The target is a bacterial DUF302 domain-containing protein.

Target sequence: MKKLVVMWAMLLLPFSAFADEGYVRIYKTQGEFEMVRDALQMAIEGKGLVINHTNHIAEMLDRTGKDLGASKQVYSAGEQFEFCSAALSRRMMEADPQAMVICPYSVAVYTRPNDKNVYLAYRKPPETRNAALKKAFAEIEQLLDEIIRDAM

Starting nanobody, numbered sequentially along the chain: QVQLVESGGGPVEAGGSLRLSCAASGRDVERLFIAWFRQAPGKEREFLSVLYFGSGRTSIADSVKGRFTMSRDPAKITVYLQMNGLKPEDTAVYYCAASLRFGRLYRTASGEDVDWGQGTQVTVSS

Backbone model:
Amino acid sequence: MKKLVVMWAMLLLPFSAFADEGYVRIYKTQGEFEMVRDALQMAIEGKGLVINHTNHIAEMLDRTGKDLGASKQVYSAGEQFEFCSAALSRRMMEADPQAMVICPYSVAVYTRPNDKNVYLAYRKPPETRNAALKKAFAEIEQLLDEIIRDAM
Amino acid sequence: QVQLVESGGGPVEAGGSLRLSCAASGRDVERLFIAWFRQAPGKEREFLSVLYFGSGRTSIADSVKGRFTMSRDPAKITVYLQMNGLKPEDTAVYYCAASLRFGRLYRTASGEDVDWGQGTQVTVSS
């Protein structure tokens, strides 16, 4: 009786907060874009990491949209921060040299039109049967999750 | 544990300036996020700014951006809040707070993993 209730509760849970099994993990928070963006930068640095590059994605889309005949605003604001962990990158590429394409890791922060939420997201590493690479990917995902949760 | 001591508050005329100090002591200071808050009588505590002590990176709330700035002195293990163009509505008790996690400071700065100073009164006369 109690075990059946637990099974029913697990079956009734919605699909996890992560929208699909695909390429991204998305987090939602409230607040002002600039404050959450700054908090994300601080959270990255708080892990002892250096932000190597900032991509101004929303500005790029806005700047180029008129020339491309675009009529839809995708983001109200949006930036992506790139960074590396020398140790994690080395372990990943020692496990599989093809993993170079996974680096650098990055986190995005953005807002959408007519939406008061601020979104944070990272690209999920692909699945692999290589045990050492799988372990490195899990460590990277844990780091990205911790960074984002510190900024929320 | 981190100990925080605020100073520099007091009376000031509207349009004037004050610099508040928050001296920190304890372990892991270089990894701290240190924030300023204020609380006016009968109002909820308001987040003003945060600094990551290791890099000196700061973020300032929109409500005071352009008037307030935050900085640090690593040698004195101290952060500052420079307040310019003060208005009567800036009258409040100003607090500094510290945590190893930014999220503890920005949204819910109470009890858990947050060290607080005792506060310093700022009174802006018209």
């Amino acid at each position: 009786m109690k075990k059946l209730v637990v099974m029913w509760a697990m079956l009734l849970l919605p699909f996890s907060a992560f929208a699909d099994e695909g390429y991204v993990r998305i987090y939602k928070t409230q607040g002002e874009f600039e404050m959450v963006r700054d908090a994300l930068q601080m959270a990255i640095e708080g892990k002892g990491l250096v932000i190597n590059h900032t991509n101004h994605i929303a500005e790029m889309l806005d700047r180029t949209g008129k020339d491309l005949g675009a009529s839809k605003q995708v983001y109200s604001a949006g930036e992506q921060f790139e960074f590396c962990s020398a140790a994690l990158s080395r372990r990943m590429m020692e496990a599989d040299p093809q993993a170079m394409v996974i680096c650098p890791y990055s986190v995005a922060v953005y807002t959408r039109p007519n939406d008061k939420n601020v979104y944070l997201a990272y690209r999920k590493p692909p699945e692999t049967r290589n045990a050492a690479l799988k372990k490195a990917f899990a460590e990277i995902e844990q780091l990205l999750d911790e960074i984002i949760r510190d900024a929320m | 544990q981190v100990q925080l001591v605020e100073s520099g508050g007091g009376p000031v005329e509207a349009g004037g300036s004050l610099r508040l100090s928050c001296a920190a002591s304890g372990r892991d200071v270089e990894r701290l996020f240190i924030a300023w808050f204020r609380q006016a009588p009968g109002k909820e505590r308001e987040f003003l700014s945060v600094l990551y002590f290791g890099s000196g990176r700061t973020s300032i709330a929109d409500s005071v951006k352009g008037r307030f700035t935050m900085s640090r002195d690593p040698a004195k293990i101290t952060v500052y809040l420079q307040m310019n163009g003060l208005k009567p509505e800036d009258t409040a008790v100003y607090y500094c707070a510290a945590s190893l996690r930014f999220g503890r400071l920005y949204r819910t700065a109470s009890g858990e993993d947050v060290d607080w100073g005792q506060g310093t009164q700022v009174t802006v006369s018209s």

Every structure and every effect on binding described here is predicted by computation, not measured.

How does F102P, in the binder's CDR3, compare with the starting design?

Result: The mutant ranks higher and becomes the best design so far. Phe102 lies against the target's Ala39 and Ala151, whereas Pro102, in a shifted pose, meets Met42, Ala43 and Asp150. The binder's Tyr106 picks up the contact with Ala39. Proline's compact ring probably suits this largely nonpolar patch, and it may also steady the loop.

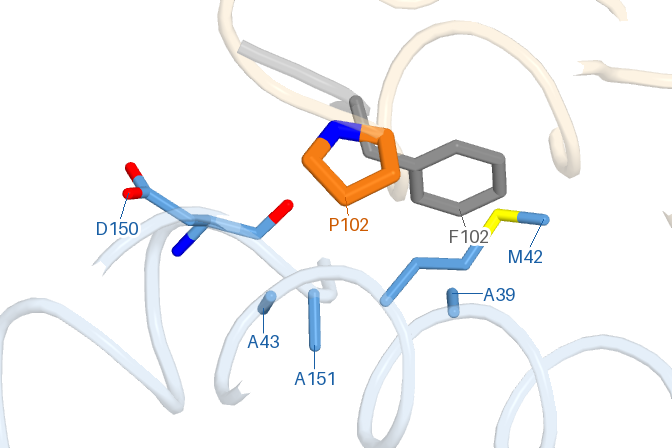
F102P beside target Ala39, Met42, Ala43, Asp150 and Ala151, with the old side chain gray, the new one orange and target residues blue. Throughout, dashed lines are the polar contacts of just the one model drawn; the text follows the consensus of the predictions, so the two can differ.

With Pro102 in place, what does G103P + Y106R do in the same loop?

Result: Predicted binding is far worse. Gly103 forms a backbone-to-backbone hydrogen bond with the target's Asp150, and Pro103 loses it, merely resting against Asp150, Ala151 and Met152. Tyr106 covers the target's Met35, Asp38 and Ala39, but Arg106 keeps only Met35. Binder Arg101 also stops packing against Asp150, and Pro102 leaves Met42. Either proline's constrained backbone, which has no NH to donate, or the loss of the aromatic ring could be responsible.

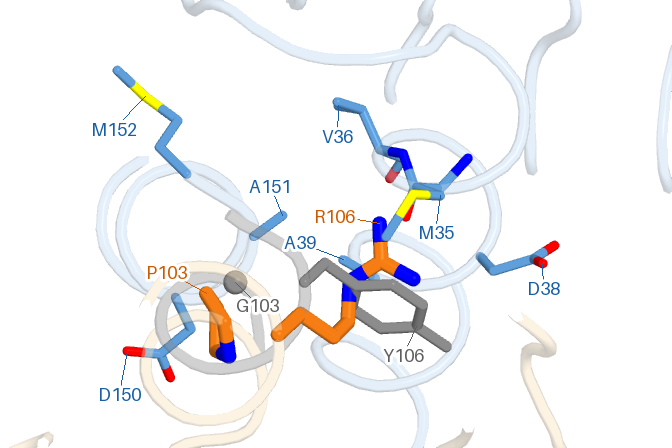
G103P + Y106R, with target residues including Met35, Asp38, Ala39 and Asp150.

What happens with Y52K, in CDR2?

Result: This mutant ranks far below the best design so far. Both tyrosine and lysine lie against the target's Gly46, so the contacts do not explain the drop. One possibility is that the helix surface exposed at a glycine is better covered by an uncharged side chain.

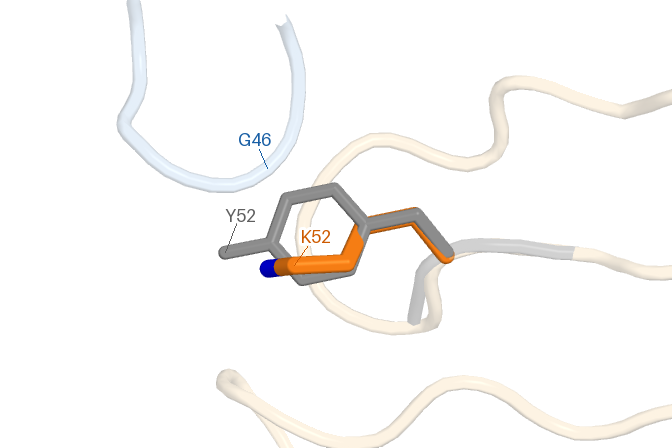
Y52K near target Gly46, with the old binder laid onto the new pose.

How does R104V, in CDR3, fare?

Result: The ranking is essentially unchanged, and the substitution is not kept. Arg104 only grazes the target's Met152, and Val104 has no consistent contact with the target. In this design, the side chain seems to contribute little.

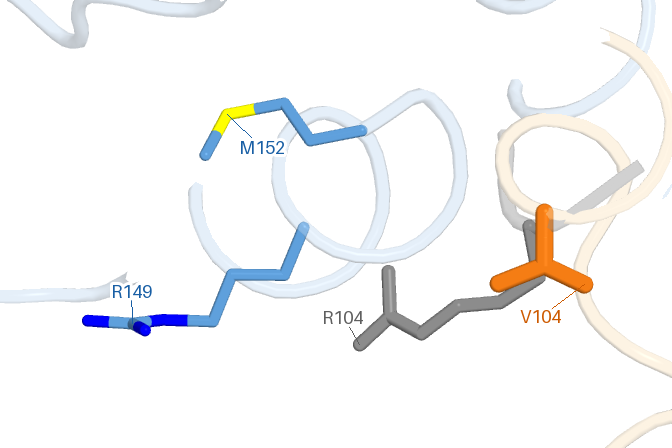
R104V, with target Arg149 and Met152.

What is the effect of P102L, in CDR3?

Result: The mutant is predicted to bind about as well, and Pro102 stays. Leu102 keeps proline's contacts with the target's Met42 and Ala43, adds Ala39 and forms a backbone hydrogen bond to Asp150. Binder Gly103 gains a hydrogen bond to Asp150, while Tyr106 gains one to the Met35 backbone and touches Ala151. However, binder Arg101 loses both its packing and its salt bridge with Asp150. The gains and losses may roughly cancel.

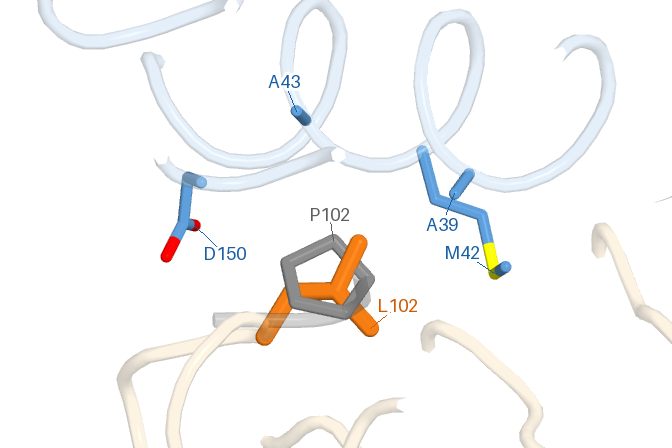
P102L among target Ala39, Met42, Ala43 and Asp150.

Where does the CDR3 pair P102F + R107Y rank?

Result: It ranks much lower. The restored Phe102 gives up the target's Met42 and Ala43 for Met35, Ala39 and Ala151, and bonds backbone to backbone with Asp150. Arg107 hydrogen-bonds to the backbone of target Met152, whereas Tyr107 rests against that residue and bonds to the Gln30 backbone. Binder Tyr52 and Ser59 gain contacts with Met42 and Met35, respectively, but Arg101 stops packing against Asp150 and Tyr106 leaves Ala39. Undoing F102P plausibly accounts for part of the drop, though the share due to Tyr107 is unknown.

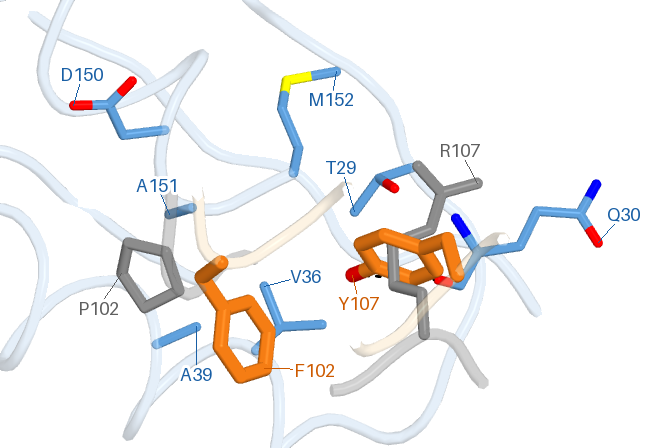
P102F + R107Y, with target residues including Gln30, Ala39, Asp150, Ala151 and Met152.

What follows from G103D + R107F, also in CDR3?

Result: The pair is predicted to bind far worse. Asp103 preserves the backbone hydrogen bond with the target's Asp150 but brings a second negative charge close to it. Phe107 loses arginine's bond to target Met152 and finds no stable partner. Binder Arg101 no longer packs against Asp150, nor Pro102 against Met42. Repulsion between the aspartates is a likely contributor, although this mutant cannot separate the two substitutions.

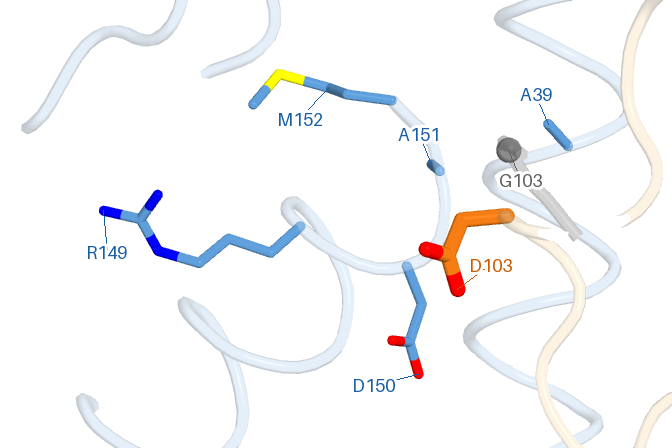
G103D, with target residues including Arg149, Asp150, Ala151 and Met152.

How does Y52L + R107F, spanning CDR2 and CDR3, compare?

Result: This mutant ranks higher, and both substitutions are carried forward in the new best design so far. Leu52 keeps tyrosine's contact with the target's Gly46 and adds Glu45. Phe107 gives up the hydrogen bond to Met152 and now settles against Met35, Val36 and Ala39, a nonpolar helix face well suited to an aromatic ring. The gain comes despite lost packing between binder Phe47 and Met35, Val50 and Met42, and Ser59 and Asp38. Neither substitution can be credited alone, but Phe107 is evidently acceptable here, which casts more suspicion on Asp103 in the previous mutant.

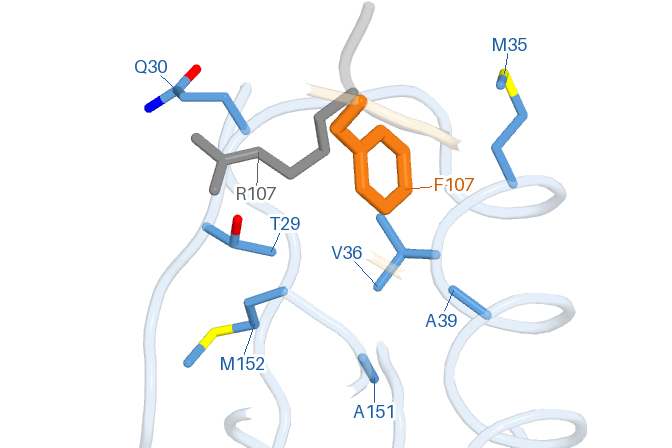
R107F, with target residues including Met35, Val36, Ala39 and Met152.

On this design, what does G103D + R104V do in CDR3?

Result: The ranking falls steeply. Asp103 again keeps the backbone bond while placing its charge beside the target's Asp150. Val104 loses arginine's faint contacts with target Arg149 and Met152. The pose shifts, binder Leu52 leaves Gly46, and Arg101 loses its packing and salt bridge with Asp150. Since R104V was neutral on the earlier design, charge repulsion from Asp103 is the more likely cause.

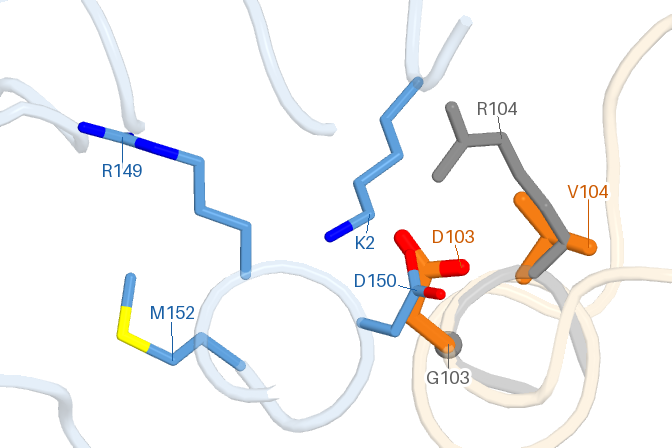
G103D + R104V, with target residues including Arg149, Asp150 and Met152 and the old binder laid onto the new pose.

What happens when the CDR3 substitutions are combined as P102L + R104V?

Result: Predicted binding is much worse. In the best design so far, Pro102 sits against the target's Met42, Ala43 and Asp150, with Arg104 brushing Arg149 and Met152. The mutant cannot be placed reliably on the target, so there are no new contacts to explain the result. Each substitution was neutral alone before Leu52 and Phe107 arrived, so that tolerance may depend on the rest of the design or may not extend to both changes together.

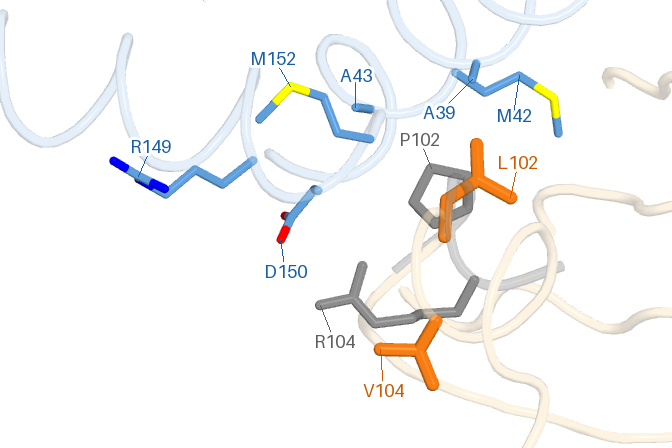
P102L + R104V, with target residues including Met42, Ala43, Arg149, Asp150 and Met152.

How does G103D + V114D, both in CDR3, fare?

Result: It ranks far lower. Before the change, Gly103 bonds to the backbone of the target's Asp150, and Val114 has no lasting contact with the target. Afterward, the predicted pose is too uncertain to interpret. The outcome fits the other Asp103 mutants, though an effect of Asp114 on the loop cannot be excluded.

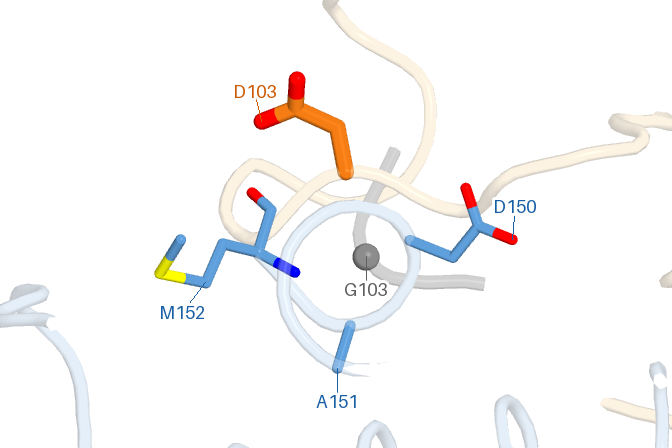
G103D near target Asp150, Ala151 and Met152, with the mutant laid onto the earlier design's pose.

What is the effect of R57S + S99V, in CDR2 and CDR3?

Result: This mutant is predicted to bind far worse. Arg57 stretches along the target's Gln41, Met42 and Glu45, hydrogen-bonding to Gln41 and forming a salt bridge with Glu45. Ser57 offers only a hydrogen bond to Glu45. Neither serine nor valine at binder position 99 makes steady contact with the target. The pose shifts, and although binder Val50 regains Met42, Ser59 loses its bond to Asp38 and Phe107 leaves Met35 and Ala39. Losing arginine's reach and charge is the likeliest explanation, but Val99 could act indirectly.

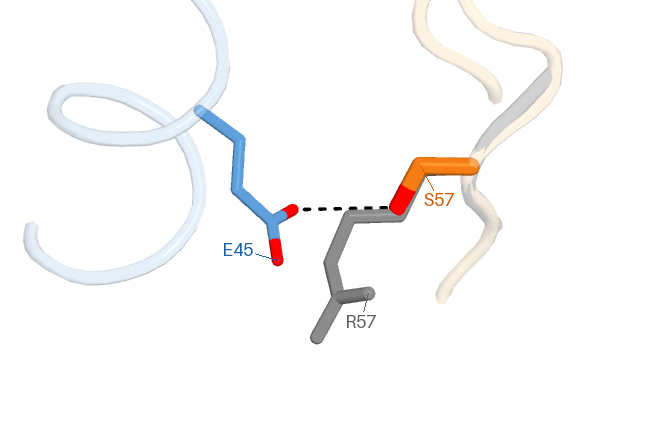
R57S near target Glu45, with the old binder laid onto the new pose.

Where does R57S + P102L, in the same two loops, rank?

Result: It falls far below the best design so far. The binder adopts a different pose, in which Ser57 touches the target's Met35 and hydrogen-bonds to Asp38, replacing arginine's contacts with Gln41, Met42 and Glu45. Leu102 abandons proline's site at Met42, Ala43 and Asp150 for Met35 and Met152, bonding to the backbone of the latter. Both Ser57 mutants move on the target, which suggests that Arg57 anchors the pose, though Leu102 may contribute here.

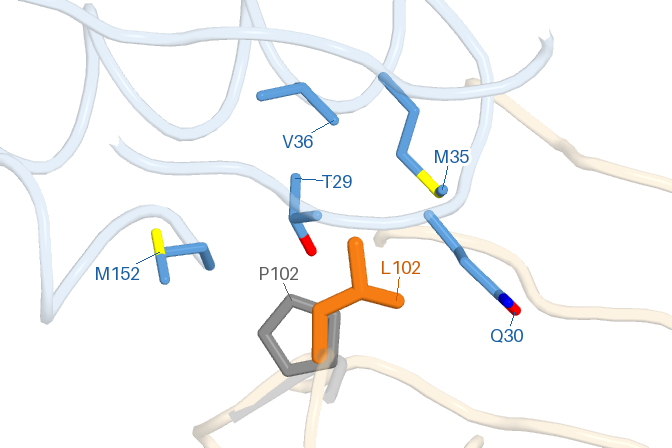
P102L, with target residues including Met35, Val36 and Met152 and the old binder laid onto the new pose.

How does V50M, in CDR2, compare?

Result: The mutant ranks lower. Val50 makes only slight contact with the target's Met42, and the longer Met50 packs against it. That added contact does not explain the decline. A flexible methionine may cost more to hold in place than the contact repays.

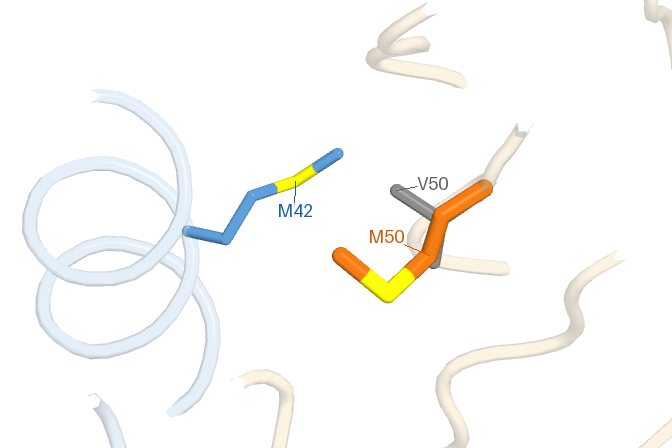
V50M beside target Met42.

What does S59V do in CDR2?

Result: Predicted binding is worse. Ser59 hydrogen-bonds to the target's Asp38, whereas Val59 has no hydroxyl and only skims Asp38 and Met42. Binder Val50 regains its packing against Met42, but Tyr106 loses contact with Asp38. The acidic side chain probably favors a hydrogen-bond donor over a nonpolar neighbor.

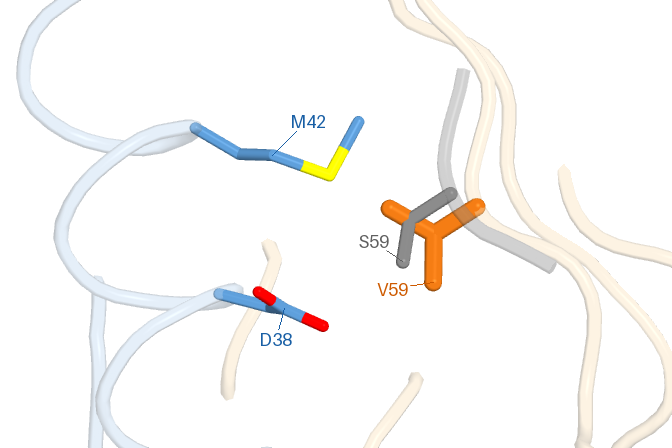
S59V near target Asp38 and Met42.

The best design overall carries Y52L + F102P + R107F. It ranks far higher than the starting design, and its interface is predicted with confidence.

Final sequence: QVQLVESGGGPVEAGGSLRLSCAASGRDVERLFIAWFRQAPGKEREFLSVLLFGSGRTSIADSVKGRFTMSRDPAKITVYLQMNGLKPEDTAVYYCAASLRPGRLYFTASGEDVDWGQGTQVTVSS

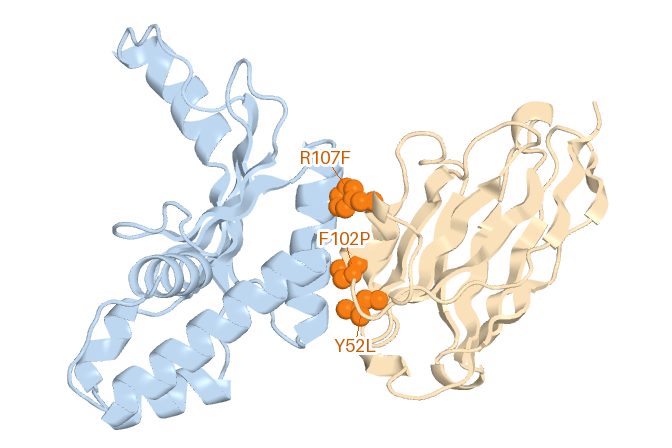
The whole final complex, with the target pale blue, the binder pale orange and the side chains that differ from the start shown as orange spheres.

The predictions favor a binder that covers the target's helix from Met35 to Gly46 with largely nonpolar side chains. Binder Phe107 lies over Met35, Val36 and Ala39, and Tyr106 over Met35, Asp38 and Ala39. The compact Pro102 fits against Met42 and Ala43, Phe33 meets Met42 and Gly46, and the uncharged Leu52 covers Glu45 and Gly46.

The target's acidic residues call for polar partners. These are a long, positive Arg57 for Glu45 and the nearby Gln41, a hydroxyl at position 59 for Asp38, and Arg101 for Asp150, whose backbone also bonds to Gly103.

The predictions disfavor lysine at binder position 52, methionine at 50 and valine at 59. Mutants that shorten Arg57, replace Gly103 or replace Tyr106 also rank far lower, though each carries another substitution. A negative charge beside the target's Asp150 looks especially unfavorable. Leu102 and Val104 bring no gain separately and rank far lower together on the improved design, so a substitution tolerated in one setting should not be assumed harmless in another.